# Varying an antibody against the lambda side tail fibre

An aspartate sits on a strand near the end of repeat 2 of Stf, the side tail fibre protein of bacteriophage lambda. Its negative charge stands out in a site made largely of small, polar and greasy residues.

Our target is this repeat: MAALSDYAEKLLLDWAMTTGSATRPTSWHVALYTAAPSDSGGGTEVSTGGYSRQSVTFGAASSPGGTTSNTNAVSFTASGANYGTVTHIGIFDNSTGGNLLWQGALTASKTVNDGDTLEFSIGNIDLTLA

The starting binder is an antibody Fv: VH: EVQLVQSGAEVKKPGESLKISCKGSGYTFTGYNIGWVRQMPGKGLEWMGIILPRDSIIRYSPSFQGQVTISADKSITTAYLQWSSLKASDTAMYYCARFELGYGAAYGYWGQGTLVTVSS VL: DIVMTQTPLSSPVTLGQPASISCRSSQSLVGFGGGNRLSWLQQRPGQPPRLLIYKGSNRFSGVPDRFSGSGAGTDFTLKISRVEAEDVGVYYCMQNLESPGTFGGGTKVEIK

Predicted starting complex, target first:
């Protein structure tokens, strides 16, 4: 199940329901996990196989519905070692470090071995605020 | 109302260049991908490729990579499909369609089509 | 590429009777977060395609409720509960789970 992080929840509530400002992220990056992150972060992010987070962009949110999805394909190719079994993704505001904005479980885990590509085609990462 | 209005039918000879257009209105053009689909006479539908006009990120079907050029001009909310040298086998109806975000990767709004006829 | 196989190729139907169209994919169409990356399109004679069903079973805006989609994974069905004259045309399934997007071969619905 996909959910906003604690960081993102606070950011949005402060912006929407108080006079507080929010710093808008300037980039978005998909991270792969072999053990679930929590809303505050944590979990086991892939760290092998030449892994790096991959850039993602999102389009206009729907109304009604409050849904958007990725507007580019997001591809990960393992090289030199396996990633392992990917169970979750996260979306960060930076290619390294940064703040977790969103996290969600894959419907089915994916084992990514050396030389395999895991790709999220355009429109396949759906984000909804309900 | 979301609308995609395509340029008119074209009759061309082999070897000529052509650029057909798809003008979007009634929505934020830069926030949605536009795809192109070919339908050869009497045949089914074939996906050619897709563009995000905001930053001109393009993905081609392997069958069409190098055969056509997809582009967009966001200042006039228009996407384009272009051939540098037409072949008789390019005779077909060409559709543009808006990719619906959050709808499971579906195309929800379609242009009326542009018939391209290439004959010697 | 994911191969989409539609049956039947032609479906002549008596006005007011149901029609059923099958679509089978060469691999599962379940994407991130669950949900089938399958849509159904209608193309009336001389017209562009029109989206009927998205995510396997959801009707797009303005589509009459006589159209319904069902199925999951690799096996999907479009049903028209009572065929009307305006439903004549060719129906396509399409997947966009993987690039390139691919279509079924089409099913012609006609009044007999």
């Amino acid at each position: 199940m996909a959910a906003l992080s604690d960081y993102a929840e606070k950011l949005l509530l402060d912006w929407a329901m108080t006079t507080g400002s929010a710093t808008r992220p300037t980039s978005w990056h998909v991270a792969l996990y072999t053990a679930a992150p929590s809303d505050s972060g944590g979990g086991t992010e892939v760290s092998t196989g030449g892994y790096s987070r991959q850039s993602v962009t999102f389009g206009a949110a729907s109304s009604p519905g409050g849904t958007t999805s990725n507007t580019n394909a997001v591809s990960f190719t393992a090289s030199g070692a396996n990633y392992g079994t990917v169970t979750h993704i996260g979306i960060f505001d930076n290619s390294t470090g940064g703040n977790l904005l969103w996290q969600g479980a894959l419907t089915a885990s994916k084992t990514v071995n050396d030389g395999d590509t895991l790709e999220f085609s355009i429109g396949n990462i759906d984000l909804t605020l309900a | 109302e979301v609308q995609l209005v395509q340029s008119g039918a074209e009759v061309k000879k082999p070897g000529e260049s052509l650029k057909i257009s798809c003008k979007g209105s009634g929505y934020t053009f830069t926030g949605y991908n536009i795809g192109w689909v070919r339908q050869m006479p009497g045949k089914g539908l074939e996906w050619m490729g897709i563009i995000l006009p905001r930053d001109s990120i393009i993905r081609y079907s392997p069958s069409f990579q190098g055969q056509v050029t997809i582009s967009a001009d966001k200042s006039i909310t228009t996407a384009y499909l272009q051939w540098s040298s037409l072949k008789a086998s390019d005779t077909a109806m060409y559709y543009c369609a808006r990719f619906e975000l959050g709808y499971g990767a579906a195309y929800g709004y379609w242009g009326q089509g542009t018939l391209v006829t290439v004959s010697s | 590429d994911i191969v989409m196989t539609q049956t039947p190729l032609s479906s002549p139907v008596t006005l007011g009777q149901p029609a059923s169209i099958s679509c089978r994919s060469s691999q599962s169409l379940v994407g991130f977060g669950g949900g089938n990356r399958l849509s159904w399109l209608q193309q009336r004679p001389g017209q562009p395609p029109r989206l009927l069903i998205y995510k396997g079973s959801n009707r797009f805006s303005g589509v009459p409720d006589r159209f319904s989609g069902s199925g999951a994974g690799t096996d999907f069905t479009l049903k028209i509960s009572r065929v009307e004259a305006e439903d004549v045309g060719v129906y396509y399934c399409m997947q966009n789970l993987e690039s390139p997007g691919t279509f079924g071969g089409g099913t012609k619905v006609e009044i007999k």

Binder residues are labelled VH or VL and numbered sequentially along each chain. Every structure and outcome here comes from comparing computer predictions of the interface, and none is measured. Each step mutates the parent sequence, meaning the best design so far.

1. VL G33Q adds a side chain in CDR-L1, where the glycine backbone hydrogen bonds to target T107. The call on predicted binding: improved over the parent sequence, so the mutation is kept. The glutamine lies against target D126 and bonds to its backbone, while VL F32 takes over from VL G31 in bonding to target T107. The loop probably benefits from holding both places at once.

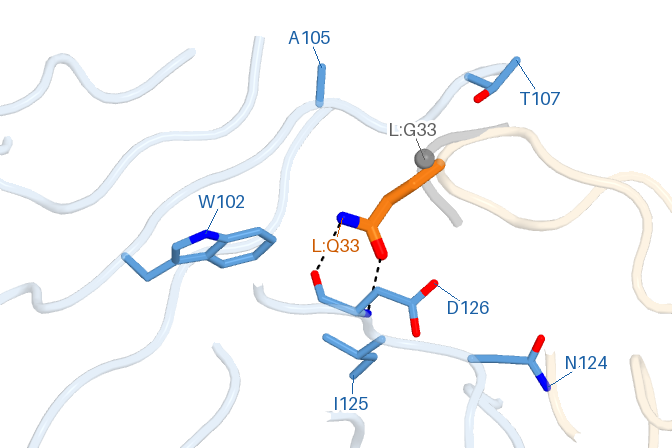
VL G33Q, with the old residue in gray, the new in orange, and target residues including T107 and D126 in blue. Throughout, dashed lines are the polar contacts of just the one model drawn; the text counts only contacts that most of the models share.

2. VH R54N shortens a CDR-H2 arginine that rests on target T57, and VL G31T replaces a CDR-L1 glycine that grazes target T107. Honestly, this mutant looks like a step backward in the model, and it is dropped. The asparagine finds no lasting contact, and the threonine only brushes target T107 and N124. Either lost reach or a less flexible CDR-L1 could be responsible.

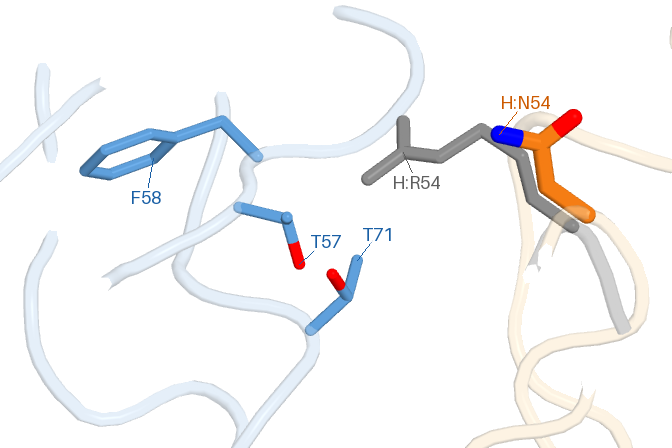
VH R54N beside target T57, F58 and T71.

3. VH G102E puts an acid in CDR-H3, where the glycine backbone bonds to target S69. Relative to the parent sequence, predicted binding is essentially unchanged, and glycine stays. The glutamate bonds to target S62 and leans on T67, while the bond to target S69 passes to VH L101. The new contacts may only just repay the cost of pinning down a flexible, charged side chain.

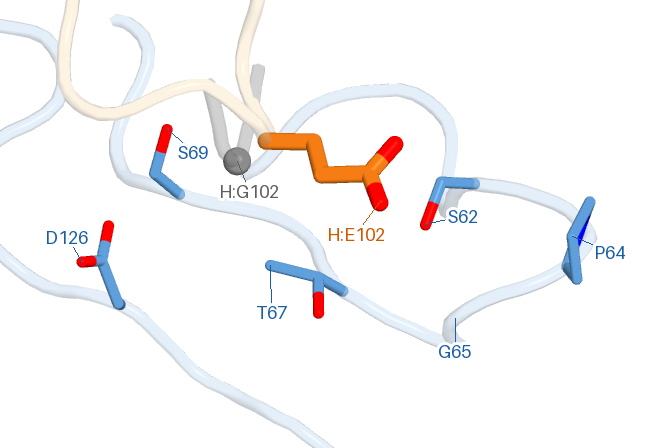
VH G102E with target S62, T67 and S69.

4. VH A105L enlarges a CDR-H3 alanine that lightly touches target I122 and G123. The computed verdict is weaker binding, so alanine remains. Leucine merely skims the same residues and target N124, which suggests extra bulk with no pocket to receive it.

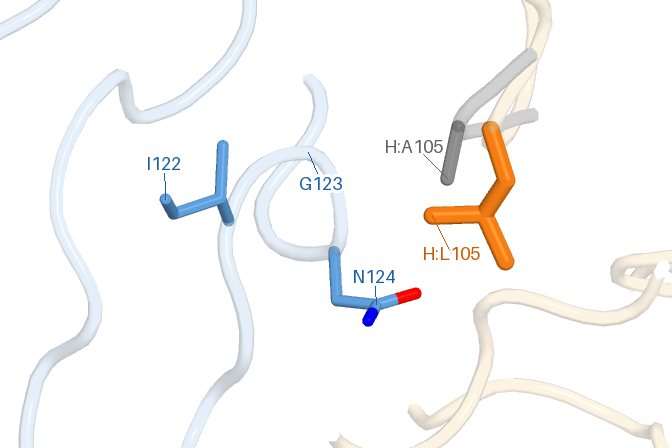
VH A105L near target I122, G123 and N124.

5. VH L101F places an aromatic ring in CDR-H3, where leucine nestles against target G59 and T71. This one looks like a large setback for predicted binding and is discarded. The model no longer places the antibody reliably, so there are no new contacts to read. A rigid ring may be too big for a spot so close to the target backbone.

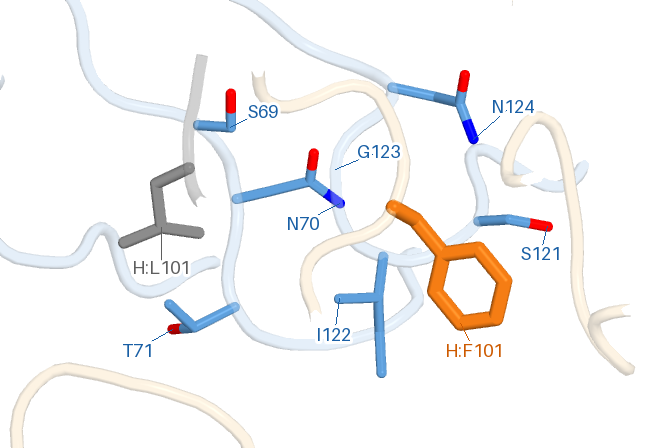
VH L101F laid onto the parent's pose, with target S69, T71 and I122.

6. VL G31Y swaps the CDR-L1 glycine that grazes target T107 for tyrosine. Against the parent sequence, predicted binding deteriorates sharply, and glycine is retained. No trustworthy arrangement of the complex emerges. Since glycine contributes so little direct contact, its value plausibly lies in letting the loop turn tightly.

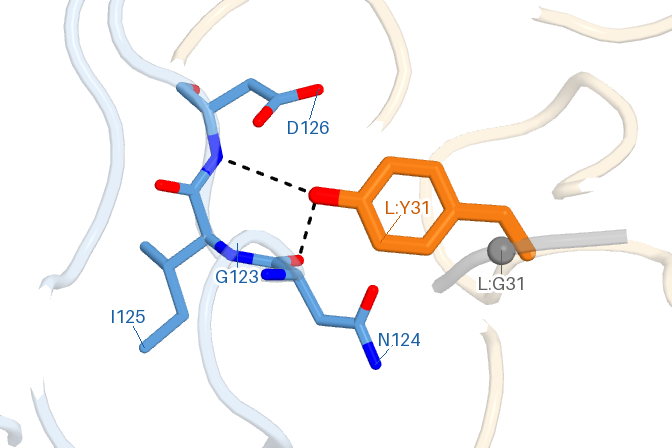
VL G31Y with target N124, I125 and D126.

7. VH L52Y brings tyrosine to CDR-H2, where leucine sits against target T71. The binding prediction comes back improved, and this becomes the parent sequence. Tyrosine sits against the same threonine. Elsewhere, VH R54 leaves target T57, and the backbone bond to target S69 moves from VH G102 to VH L101. A flat ring may cover the threonine better, though the contacts alone do not settle it.

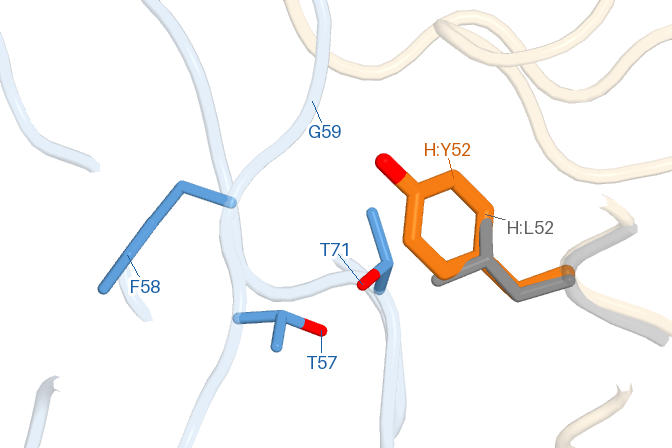
VH L52Y alongside target T57, G59 and T71.

8. VH I57N makes a CDR-H2 residue polar where it meets target N72, and VL G35S replaces a CDR-L1 glycine with no consistent partner. In the model, the pair looks like an improvement, and both carry forward. The asparagine still meets target N72, and the serine just reaches target D126. VL F32 and Q33 gain packing, and VL R37 bonds to the backbone of target G123. A better polar match or a steadier CDR-L1 could explain this, but neither mutation is tested alone.

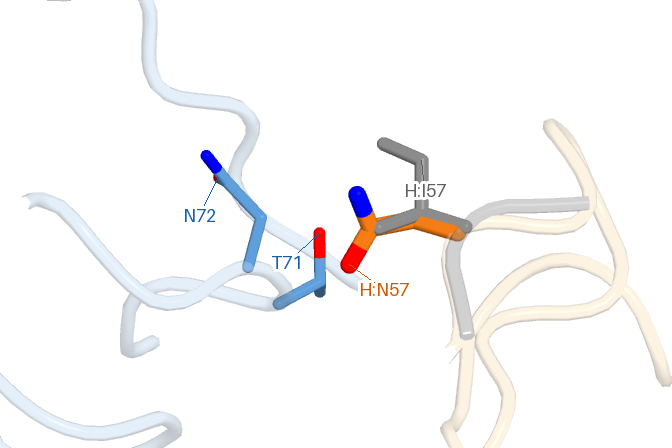
VH I57N next to target T71 and N72.

9. VL Q33G removes the glutamine that lies against target D126 and bonds to its backbone. Relative to the parent sequence, modelled binding deteriorates, so glutamine stays. VL G33 and G31 resume their backbone bonds to target T107, while VL F32 loses its own, along with its contact with target K110. Together with step 1, this suggests that glutamine helps seat the whole loop.

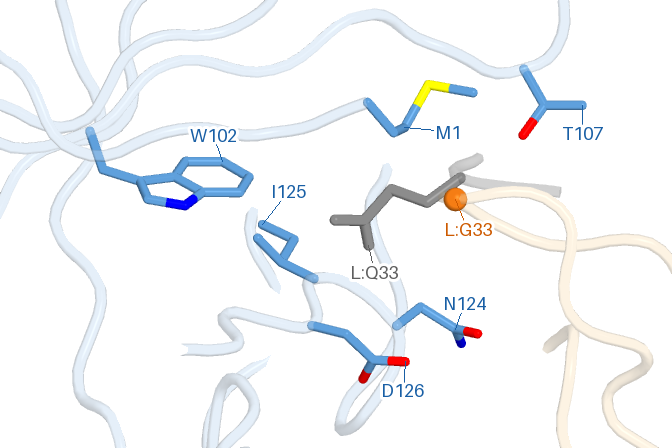
VL Q33G with target T107, N124 and D126.

10. VH G31S changes a CDR-H1 glycine that pairs backbone to backbone with target A60. The call on predicted binding: about the same, so the parent sequence stands. Serine preserves that hydrogen bond and adds packing on the alanine. The backbone apparently does the useful work here.

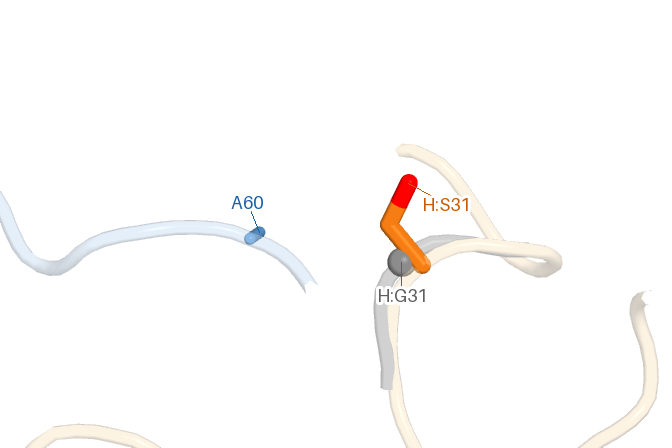
VH G31S beside target A60.

11. VH Y32F takes the hydroxyl off a CDR-H1 ring resting on target A60, while VL G31R replaces the glycine skimming target T107. Honestly, the prediction looks like a step backward, and neither is kept. Phenylalanine maintains the ring's contact. The arginine gains a backbone bond with target A108 but brings its positive charge near target K110, which VL F32 stops touching. Repulsion and loop distortion are plausible causes, although the lost hydroxyl cannot be ruled out.

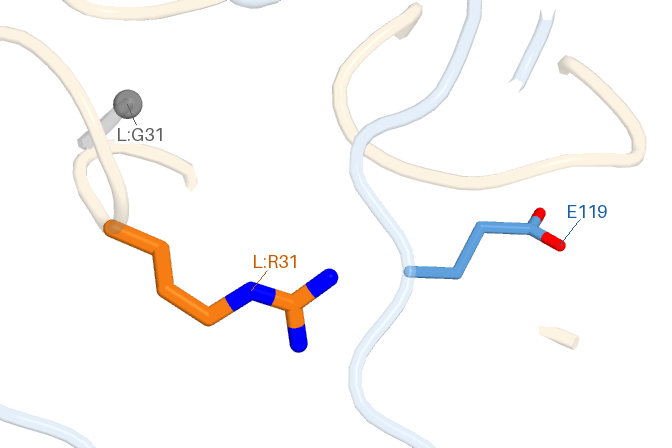
VL G31R shown with target E119.

12. VH G31D puts an acid at the glycine bonded to target A60, and VH F99L trims a CDR-H3 ring covering target I122 and G123. Computed binding holds roughly level, leaving the parent sequence in place. Aspartate keeps the backbone bond and adds packing, leucine makes only glancing contact, and VH L101 picks up target T68. Both mutations may be neutral, or a gain may cancel a loss.

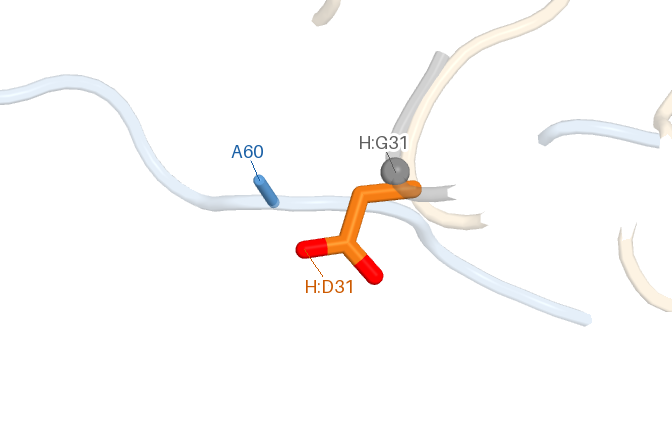
VH G31D next to target A60.

13. VL K55R exchanges one positive residue for another in CDR-L2, where lysine now only brushes target D126. The predicted verdict is no real change in binding, and lysine remains. Arginine brushes target T67 instead. Neither seems engaged enough for the swap to matter.

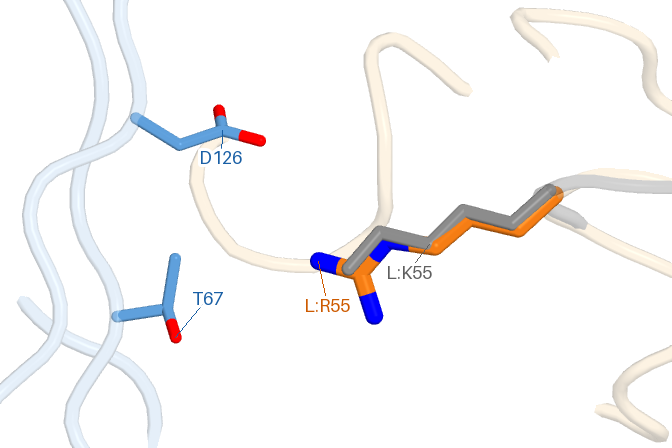
VL K55R with target T67 and D126.

14. VH L101Q makes a polar residue of the leucine that touches target G59, S69 and T71 and bonds to that serine through its backbone. In the model this looks like a wash, so leucine stays. Glutamine retains the backbone bonds and the packing against target G59 and T71. Set beside step 5, this suggests that fit matters more here than greasiness.

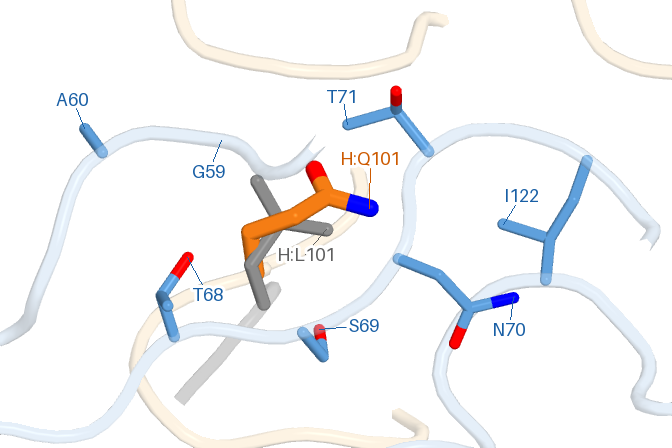
VH L101Q among target G59, S69 and T71.

15. VH L101N tries a shorter amide at that same leucine, while VL L97M changes a CDR-L3 residue whose backbone bonds to target S121 and N124. Predicted binding is about level with the parent sequence, and neither mutation is adopted. Asparagine's packing shrinks to target G59, but both positions keep their backbone bonds, and VH G102 adds one to target S62. Reliance on the backbone probably explains the tolerance.

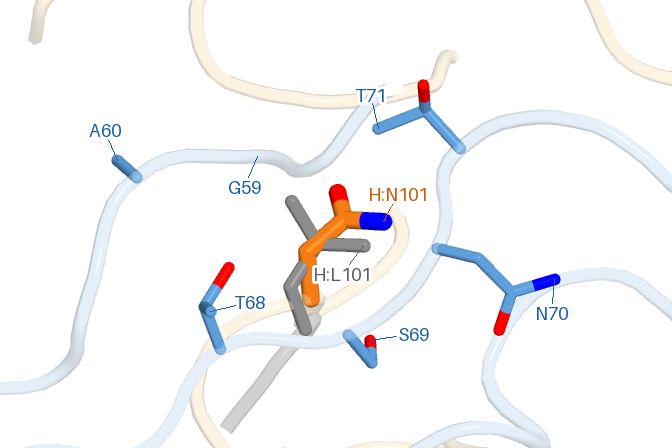
VH L101N near target G59, S69 and T71.

The best design overall is the one from step 8, carrying VH L52Y, VH I57N, VL G33Q and VL G35S. It is predicted to bind far better than the start, with a confidently modelled interface.

Its sequence is: VH: EVQLVQSGAEVKKPGESLKISCKGSGYTFTGYNIGWVRQMPGKGLEWMGIIYPRDSNIRYSPSFQGQVTISADKSITTAYLQWSSLKASDTAMYYCARFELGYGAAYGYWGQGTLVTVSS VL: DIVMTQTPLSSPVTLGQPASISCRSSQSLVGFQGSNRLSWLQQRPGQPPRLLIYKGSNRFSGVPDRFSGSGAGTDFTLKISRVEAEDVGVYYCMQNLESPGTFGGGTKVEIK

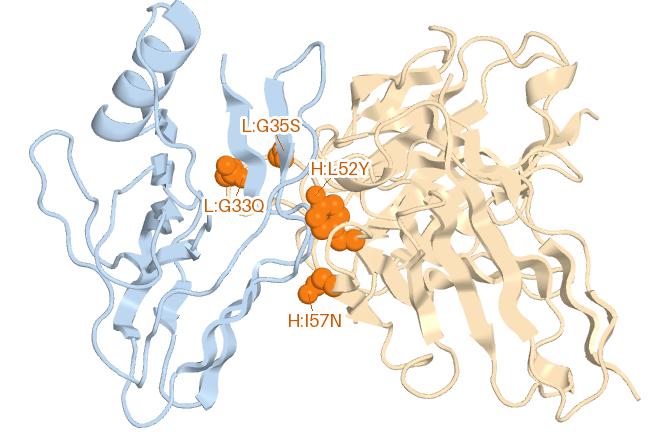
The final complex, with the target in pale blue, the binder in pale orange and side chains that differ from the start as orange spheres.

So what does this target want? On the VL side, the predictions favor a CDR-L1 that holds target T107 with its backbone and sets the ring of VL F32 among target L106, K110, L118 and F120. Target D126 is best met by glutamine at VL 33, with VL R37 supplying a salt bridge. CDR-L3 adds backbone bonds to target S121 and N124.

On the VH side, they favor tyrosine at VH 52 over target T71, and asparagine at VH 57 when paired with serine at VL 35. VH 101 bonds to target S69 through its backbone and accepts a medium side chain, greasy or polar. VH I50 and F99 cover target I122, VH N33 bonds to target T71 and VH R59 pairs with target E119, though no step isolates their contributions.

The predictions argue against phenylalanine at VH 101, leucine at VH 105 and glycine at VL 33. They also favor leaving VL 31 as glycine, since every variant with a side chain there fares worse, alone or in combination.